# Side-chain swaps in a nanobody against zebrafish Lrrc39

The site on leucine-rich repeat-containing protein 39 (Lrrc39) of Danio rerio consists mostly of loops rich in acidic and polar side chains, with few hydrophobic ones. A binder must compensate for the water it strips from these groups while finding enough surface to pack against.

Target sequence: MTGVTVCCGTVNSIKALWETRIKKTKDDLKKEKEQKDRRAVGRLTGAWEDRIILAKLKEKIVTEEGRVILRIEKEEWKTLPPALVQLSQIQEWQLHRIGLQRIPRFISSFQSLIVLDLSRNSVTEIPKEIGKLTRLRELLLSYNRVSYVPEELGCCENLEKLELAMNRDLDELPTQLSNLKKLSHLDLSMNQFTTIPDCVVNLPSLEWLDMGSNILETLPDNIHRMEKLHTLWLPRNELEYLPDNISRMKSLDTLVLSKNKLRDIPPLMEGMSNLRFVNFRDNPLTYDVTLPDLNEDVEEEENDREMFGREFMNFYIQEARKRGSQNFTSVLNVMLEGVSETA

Starting nanobody (VHH) sequence: EVQVVESGGGLVQPGGSLRLSCAASGFTFSSGTYAMAWYRQAPGNQHERVAIITGKGWTNYRDSVKGRFTISRDNAKNTGYLQMNSLKSEDTAVYYCATKYVSELGSRPVLDYWGQGTQVTVSS

Folding the sequences together gives this model.
């Protein structure tokens, strides 16, 4: 058991070689180089870089009304550095027009986050780690490039506001979105939705929905399940008819349907007592109806006519009943006269 | 100049098949920021949307054609297609291809580019 010669020989040879190469008065230079190398190693290990980046990020922190906010605007940050996790007590991210391309996976470290506002960036995806943010109340990603929403967003049990307007390619949502029991505000405008997803209809607390400037052709027959919805924006779609059950939406106050393909108005909508603003402009309604009073010589009824669409809606429904009765009478008269024809 | 040109229409017997093509020029399908749709109009009727395909390939069909028609797109060729199988006499119409381009911020309206249409006639 005398086999230690290899270890001692190898170490001594290496030391001798280094000592030979450190010739002349190199002890002092080596000492200075070692001090310089220690500073460089600190920079190379990332600890020094983290302190520089962290100091820069701390300059972006403001406190407003007891909230700690990271605010960066119109300054280029295509990615966010991992050093940011050292500031995990931040409650709001307000990062606008910074060219951000990704929500970092380390977002899960920000357990105090209440508001994540990344509007007007270049974000392409929402990471599944978003589901760890159980205190999150607002997720604002309008004017980005998000093309899908992860099912893990359904784990954000306190989420009250979700904005995904103008992501252009967004055309579906995960079924788990219906797990958001507190979601009251949803903006999906300016995307490529062809229907209102079932998960949206099943949101129990939704009060405000915008799906304008999509490519909707129909509304779901069960739309009345949205019992708390008071505002529904659907302009600039391709809706051809409204389901009769829309009249059962008892909370609906505002309904915008301009620039669609609607041919008729369900008659039962006449009984929607909470409906204060409804807009049917620029639809190919079957009957050509003009309101009898334009108020041309009197001061226009300014915002008092916020219900002007309701007046039009009720007048149209009444006229459609009248003309429907006339059509029945005309058909009966033709049948009784025995009009027949050949080719 | 943005142009959309349909082709592939014609006369066919009930139960037959046709494949319509929609060639686009003057812009590119490759971005995925727009949808392409087929509409049809029979005499005396309004345009009705038959099928639509989104930039990501999500499809939706009118109930009367579901299972018989298939919409597709080839972004490299700037061309859309409508495969029509099991044709019925009620499918007789002029078929139009349209693109739905969503402009930035919505400050411009959605720009619809329509073709001239191609006649499809299904008769025994």
């Amino acid at each position: 058991m005398t086999g230690v010669t290899v270890c001692c020989g190898t170490v001594n040879s290496i030391k001798a070689l280094w000592e030979t190469r450190i010739k002349k008065t190199k002890d002092d230079l080596k000492k200075e180089k070692e001090q310089k190398d220690r500073r460089a190693v600190g920079r190379l290990t990332g600890a020094w870089e983290d302190r520089i980046i962290l100091a820069k990020l701390k300059e972006k922190i403001v406190t407003e009304e007891g909230r700690v906010i990271l605010r960066i605007e119109k300054e280029e940050w295509k990615t966010l550095p991992p050093a940011l996790v050292q500031l995990s007590q931040i409650q709001e991210w307000q990062l606008h027009r910074i060219g951000l391309q990704r929500i970092p996976r380390f977002i899960s470290s920000f357990q105090s986050l209440i508001v994540l506002d990344l509007s007007r960036n270049s974000v392409t995806e929402i990471p599944k780690e978003i589901g760890k943010l159980t205190r999150l109340r607002e997720l604002l990603l309008s004017y980005n490039r998000v093309s899908y929403v992860p099912e893990e967003l359904g784990c954000c049990e306190n989420l009250e506001k979700l904005e995904l307007a103008m992501n252009r390619d967004l055309d579906e949502l995960p079924t788990q979105l219906s797990n958001l029991k507190k979601l009251s505000h949803l903006d999906l405008s300016m995307n490529q939705f062809t229907t209102i997803p079932d998960c949206v209809v099943n949101l129990p607390s939704l009060e405000w929905l915008d799906m304008g400037s999509n490519i909707l052709e129909t509304l779901p027959d069960n739309i009345h399940r949205m019992e708390k919805l008071h505002t529904l924006w659907l302009p600039r779609n391709e809706l051809e008819y409204l389901p009769d059950n829309i009249s059962r939406m008892k909370s609906l106050d505002t309904l915008v349907l301009s620039k669609n393909k609607l041919r008729d108005i369900p008659p039962l909508m006449e009984g929607m007592s909470n409906l204060r603003f409804v807009n049917f402009r620029d639809n190919p309604l079957t009957y050509d109806v003009t309101l009898p009073d334009l108020n041309e010589d009197v001061e226009e009824e300014e915002n008092d006519r916020e219900m002007f669409g309701r007046e039009f809606m009720n007048f149209y429904i009444q006229e459609a009943r009248k003309r429907g009765s006339q059509n029945f009478t005309s058909v009966l008269n033709v049948m009784l006269e025995g009009v027949s024809e050949t080719a | 100049e943005v142009q959309v040109v349909e082709s592939g229409g014609g006369l066919v017997q009930p139960g037959g098949s046709l494949r319509l093509s929609c060639a686009a020029s003057g812009f590119t399908f490759s971005s995925g920021t727009y949808a392409m749709a087929w509409y049809r109009q029979a005499p005396g009727n309004q345009h009705e949307r038959v099928a639509i395909i989104t930039g990501k390939g999500w499809t939706n069909y009118r109930d009367s054609v579901k299972g018989r028609f298939t919409i597709s797109r080839d972004n490299a060729k700037n061309t859309g297609y409508l495969q029509m199988n099991s044709l019925k006499s009620e499918d007789t119409a002029v078929y139009y291809c349209a693109t739905k381009y969503v402009s930035e911020l919505g400050s411009r309206p959605v720009l619809d580019y329509w073709g001239q249409g191609t006649q499809v006639t299904v008769s025994s």

All structures and outcomes here come from computational prediction, and none from an assay. Numbering is sequential along each chain rather than by an antibody scheme. Each variant is built on and compared with the reference, the best design so far.

At the start, the binder's CDR2 lies against target Asp169, Asp171, Gln192 and Thr194. Binder Arg49, Arg62 and Lys100 form salt bridges with a cluster comprising target Glu217, Glu238 and Glu240.

(1) Glu104Trp, in CDR3, is predicted to match the reference. Both side chains only graze target Met166, so the large ring finds little to cover. Contacts shift elsewhere without net benefit, and the swap is set aside.

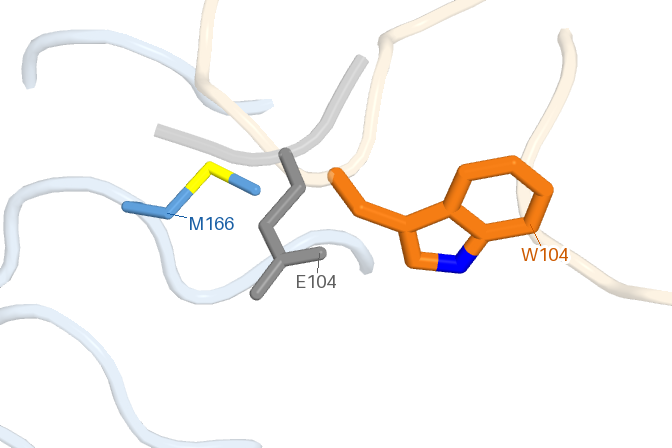
Glu104Trp beside target Met166, with the old side chain gray, the new one orange and target residues blue. Each close-up shows one of several predicted models, with close polar atoms joined by dashes; a bond that most other predictions lack is treated as absent in the text.

(2) Gly55Asp, in CDR2, pushes predicted binding sharply downward. The glycine backbone hydrogen-bonds to target Gln192, whereas the variant cannot be placed reliably on the target. Repulsion from target Asp169 and Asp171 is a plausible cause, though there is no dependable structure to show it. The reference stands.

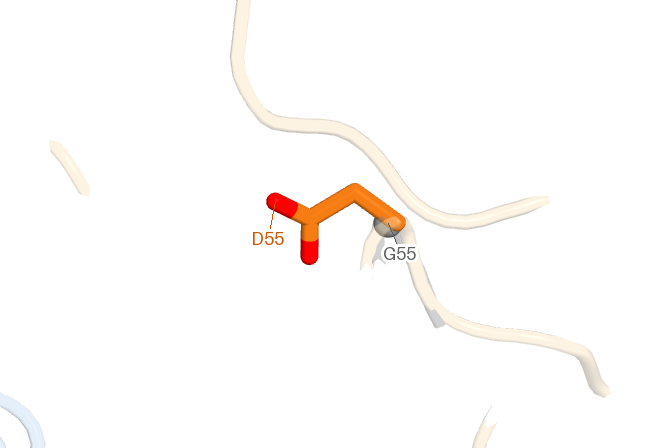
Gly55Asp, with the old binder laid onto the new pose and no target residue near enough to draw.

(3) Gly55Ser reads as a gain for modelled binding. Serine keeps the backbone hydrogen bond to target Gln192 and adds side-chain bonds to target Asp169 and Gln192. The position evidently has room for a small side chain, and a neutral hydroxyl can donate a hydrogen bond to a carboxylate that would repel aspartate. This variant becomes the reference.

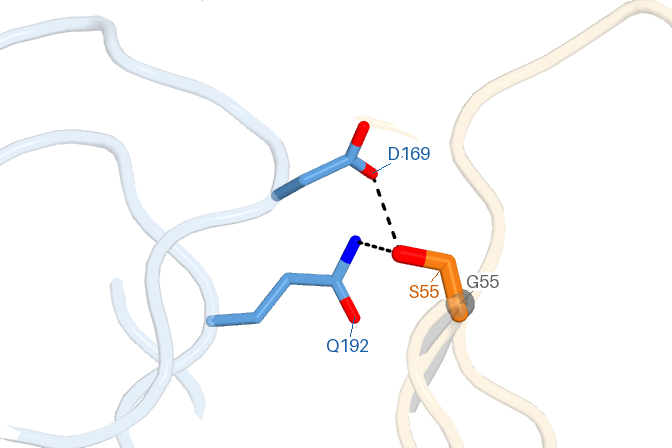
Gly55Ser with target Asp169 and Gln192.

(4) The net result of Thr33Gln, in CDR1, is unchanged predicted binding. Threonine rests against target Arg168, while the longer glutamine only brushes it and target Asp169 and Gln192. New CDR3 contacts may offset the looser fit. The swap is not kept.

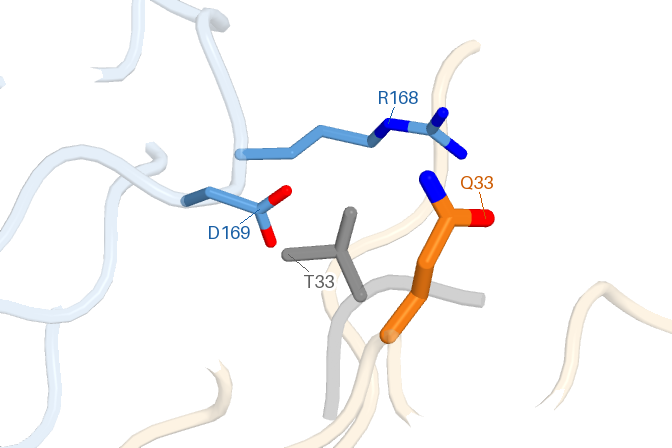
Thr33Gln with target Arg168 and Asp169, the old binder superposed on the new pose.

(5) Val110Gln, in CDR3, ranks level with the reference in the predictions. Valine has no lasting target contact, and glutamine reaches the backbone of target Ser213 with a hydrogen bond. That bond may merely replace one made to water, and the reference is unchanged.

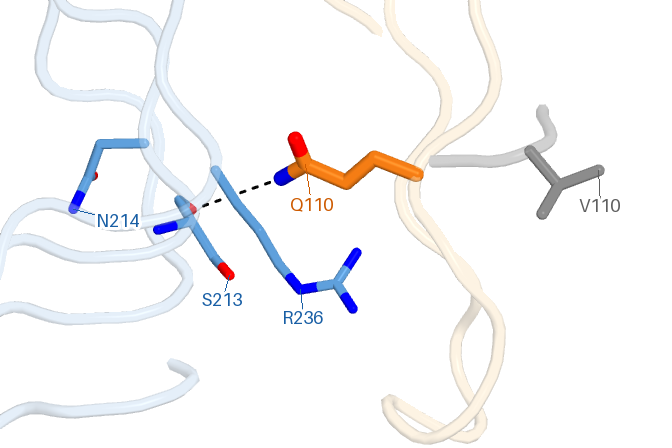
Val110Gln with target Ser213, Asn214 and Arg236, the old binder superposed on the new pose.

(6) Val110Glu nudges computed binding slightly upward. Neither valine nor glutamate holds a consistent contact with the target, so the contacts do not explain this small gain. The swap is carried forward.

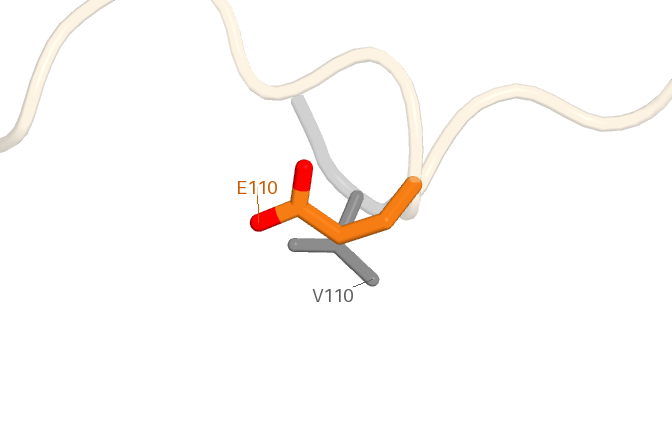
Val110Glu, with the old binder laid onto the new pose and no target residue within drawing range.

(7) Ser31Ile/Thr33Ala, both in CDR1, appears neutral for predicted binding. Binder position 31 has no stable partner before or after, and alanine reduces the packing against target Arg168 to a light touch. Binder Lys100 and Arg108 pick up packing elsewhere, possibly in compensation. Neither swap is retained.

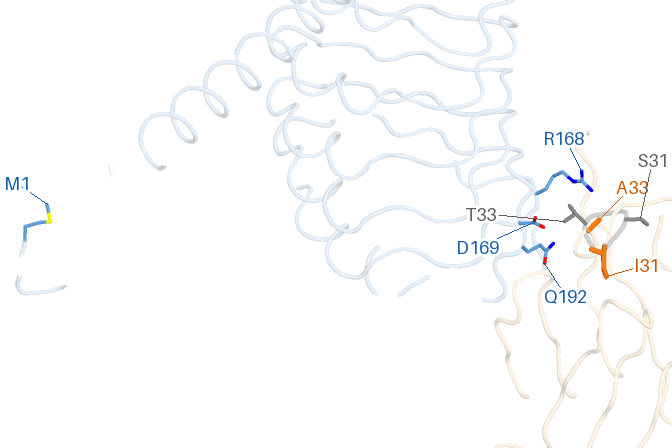
Ser31Ile/Thr33Ala with target Met1, Arg168, Asp169 and Gln192.

(8) On balance, Thr33Ala/Leu105Ile leaves modelled binding unaffected. Here alanine does lie against target Arg168, and its backbone bonds to target Gln192. In CDR3, leucine skims target Met190, and isoleucine adds only equally faint contacts with target Ser213 and Arg236. The reference stays as it is.

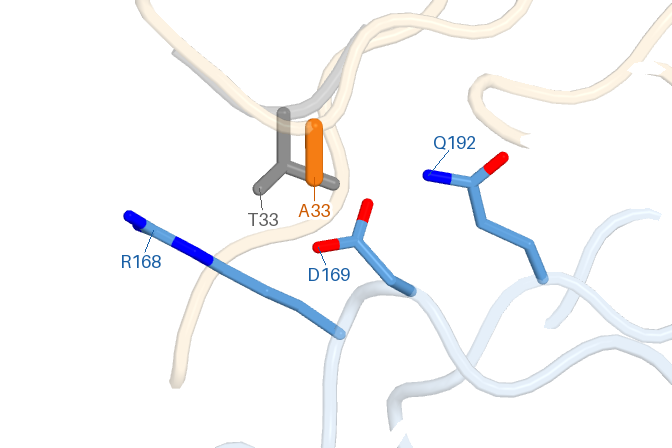
Thr33Ala with target Arg168, Asp169 and Gln192.

(9) Ile52Thr/Gly106Gln is predicted to underperform the reference by a wide margin. Beforehand, Ile52 in CDR2 packs against target Thr194 and Ile215, and Gly106 in CDR3 lightly meets target Met190 and Ser213. Afterward, no trustworthy binding arrangement emerges. Threonine may weaken a hydrophobic contact, or glutamine may crowd or constrain the loop, but the two effects cannot be separated. Both swaps are dropped.

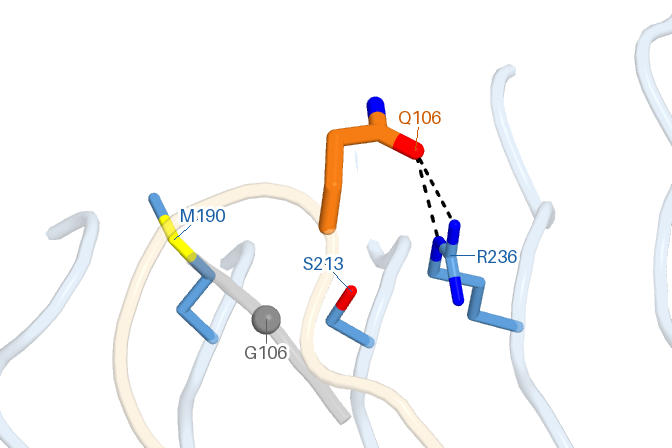
Gly106Gln with target Met190, Ser213 and Arg236.

(10) Thr33Ser/Trp58Asn moves predicted binding upward. Serine preserves the packing against target Arg168 and hydrogen-bonds to target Asp169. In CDR2, asparagine gives up tryptophan's contacts with target Glu172 and Thr194, but stays against target Asp171 and now hydrogen-bonds to it. Binder Lys56 also gains a salt bridge to target Glu172. Small donors seem to suit this acidic stretch, although neither swap is tested alone. Both enter the reference.

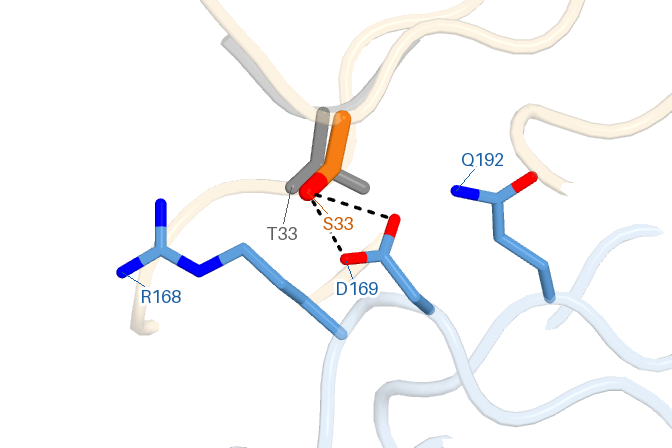
Thr33Ser with target Arg168, Asp169 and Gln192.

(11) Glu104Trp/Ser107Met, both in CDR3, amounts to no real change in computed binding. Tryptophan turns glancing contacts with target Tyr143 and Met166 into packing. Methionine, however, loses serine's packing against target Ser213 and only grazes target Arg236, while binder Ser33 loses its contacts with target Arg168 and Asp169. Gains and losses may cancel, and the pair is set aside.

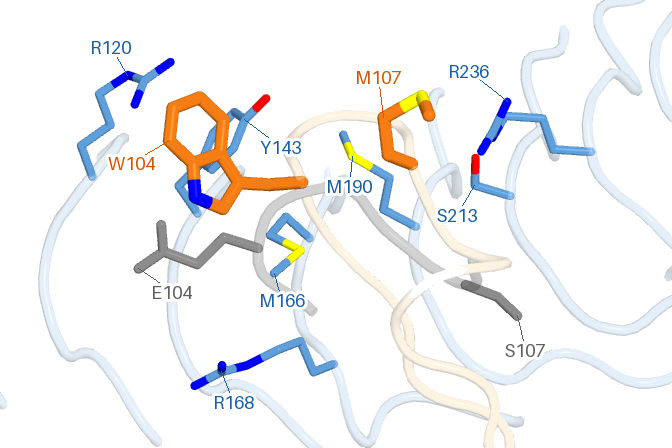
Glu104Trp/Ser107Met with target residues including Tyr143, Met166, Ser213 and Arg236.

(12) The outcome for Gly106Ser/Ser107Met is essentially unaltered predicted binding. The pose shifts, and both positions leave target Ser213 for the target's N-terminal region. Serine makes only marginal contacts there, while methionine settles against target Val4 and Trp18. Lost framework packing against target Glu238 and Arg263 may offset this. Neither swap is kept.

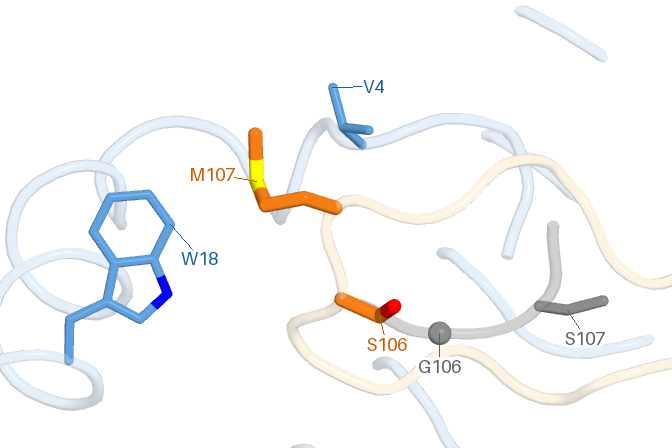
Gly106Ser/Ser107Met with target Val4 and Trp18, the old binder superposed on the new pose.

(13) Val102Trp/Ser107Trp, both in CDR3, far outperforms the reference in the predictions. Binder Trp102 keeps valine's packing against target Arg168 and Gln192 and extends it to target Asn191 and Ile215. Its backbone bonds to target Arg168, and its side chain to the backbone of target Asn191. Binder Trp107 exchanges serine's contact with target Ser213 for packing against target Asn214, Ile215 and Glu238. Both rings thus meet target Ile215, and the added burial probably outweighs the new proximity of binder Asp112 to the like-charged target Glu238. The share due to each swap is unknown, and both are carried forward.

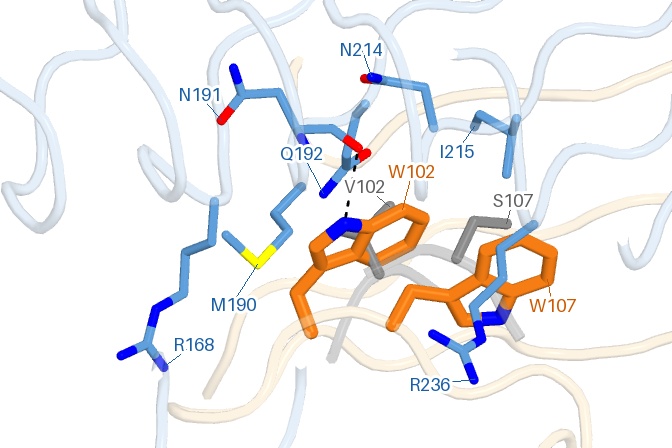
Val102Trp/Ser107Trp with target residues including Arg168, Asn191, Gln192, Asn214 and Ile215.

(14) Ala35Asn, in CDR1, drives modelled binding steeply downward. Either residue scarcely reaches target Gln192 and Ile215, so the direct contacts do not account for the loss. Elsewhere, contacts appear near the target's N-terminus, but binder Thr54, Trp102 and Trp107 each lose an interaction, with target Gln192, Arg168 and Asn214 respectively. The larger, polar side chain may disturb how the loops sit. The swap is rejected.

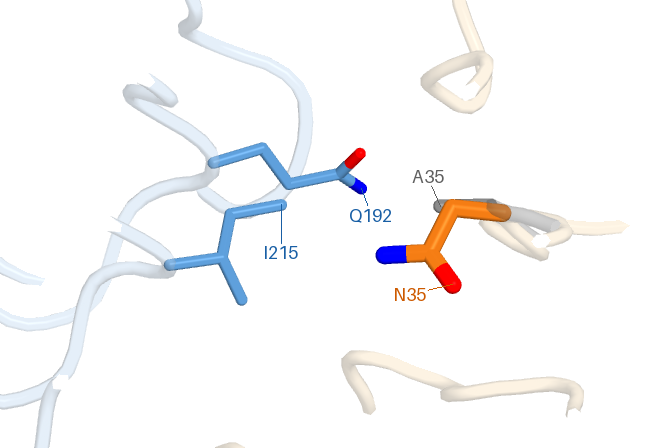
Ala35Asn with target Gln192 and Ile215, the old binder superposed on the new pose.

The best design is variant 13, which carries Thr33Ser/Gly55Ser/Trp58Asn/Val102Trp/Ser107Trp/Val110Glu. Its interface is modelled with confidence, and it is predicted to bind far better than the start.

Final sequence: EVQVVESGGGLVQPGGSLRLSCAASGFTFSSGSYAMAWYRQAPGNQHERVAIITSKGNTNYRDSVKGRFTISRDNAKNTGYLQMNSLKSEDTAVYYCATKYWSELGWRPELDYWGQGTQVTVSS

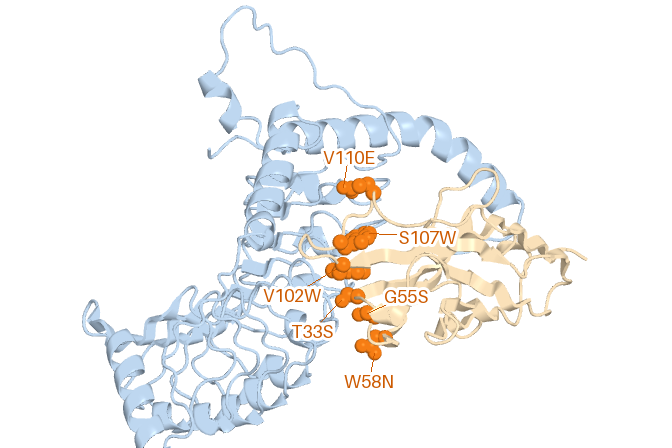
The final complex, with the target pale blue, the binder pale orange and side chains that differ from the start as orange spheres.

The predictions favor a binder that serves three parts of this site. Around target Asp169, Asp171 and Glu172, they favor small neutral hydrogen-bond donors (binder Ser33, Thr54, Ser55 and Asn58) beside the positive Lys56. Across target Gln192, Thr194 and Ile215, they favor broad packing, supplied by binder Ile52 and the Trp102/Trp107 pair. At the target's glutamate cluster, binder Arg49, Arg62 and Lys100 provide salt bridges and Tyr39 a hydrogen bond, although no variant tests these four.

The predictions disfavor aspartate at binder position 55, asparagine in place of the small Ala35, and the combination Ile52Thr/Gly106Gln. Bulk or an extra hydrogen bond is not sufficient in itself, since neither binder Trp104 nor Gln110 brings a predicted benefit.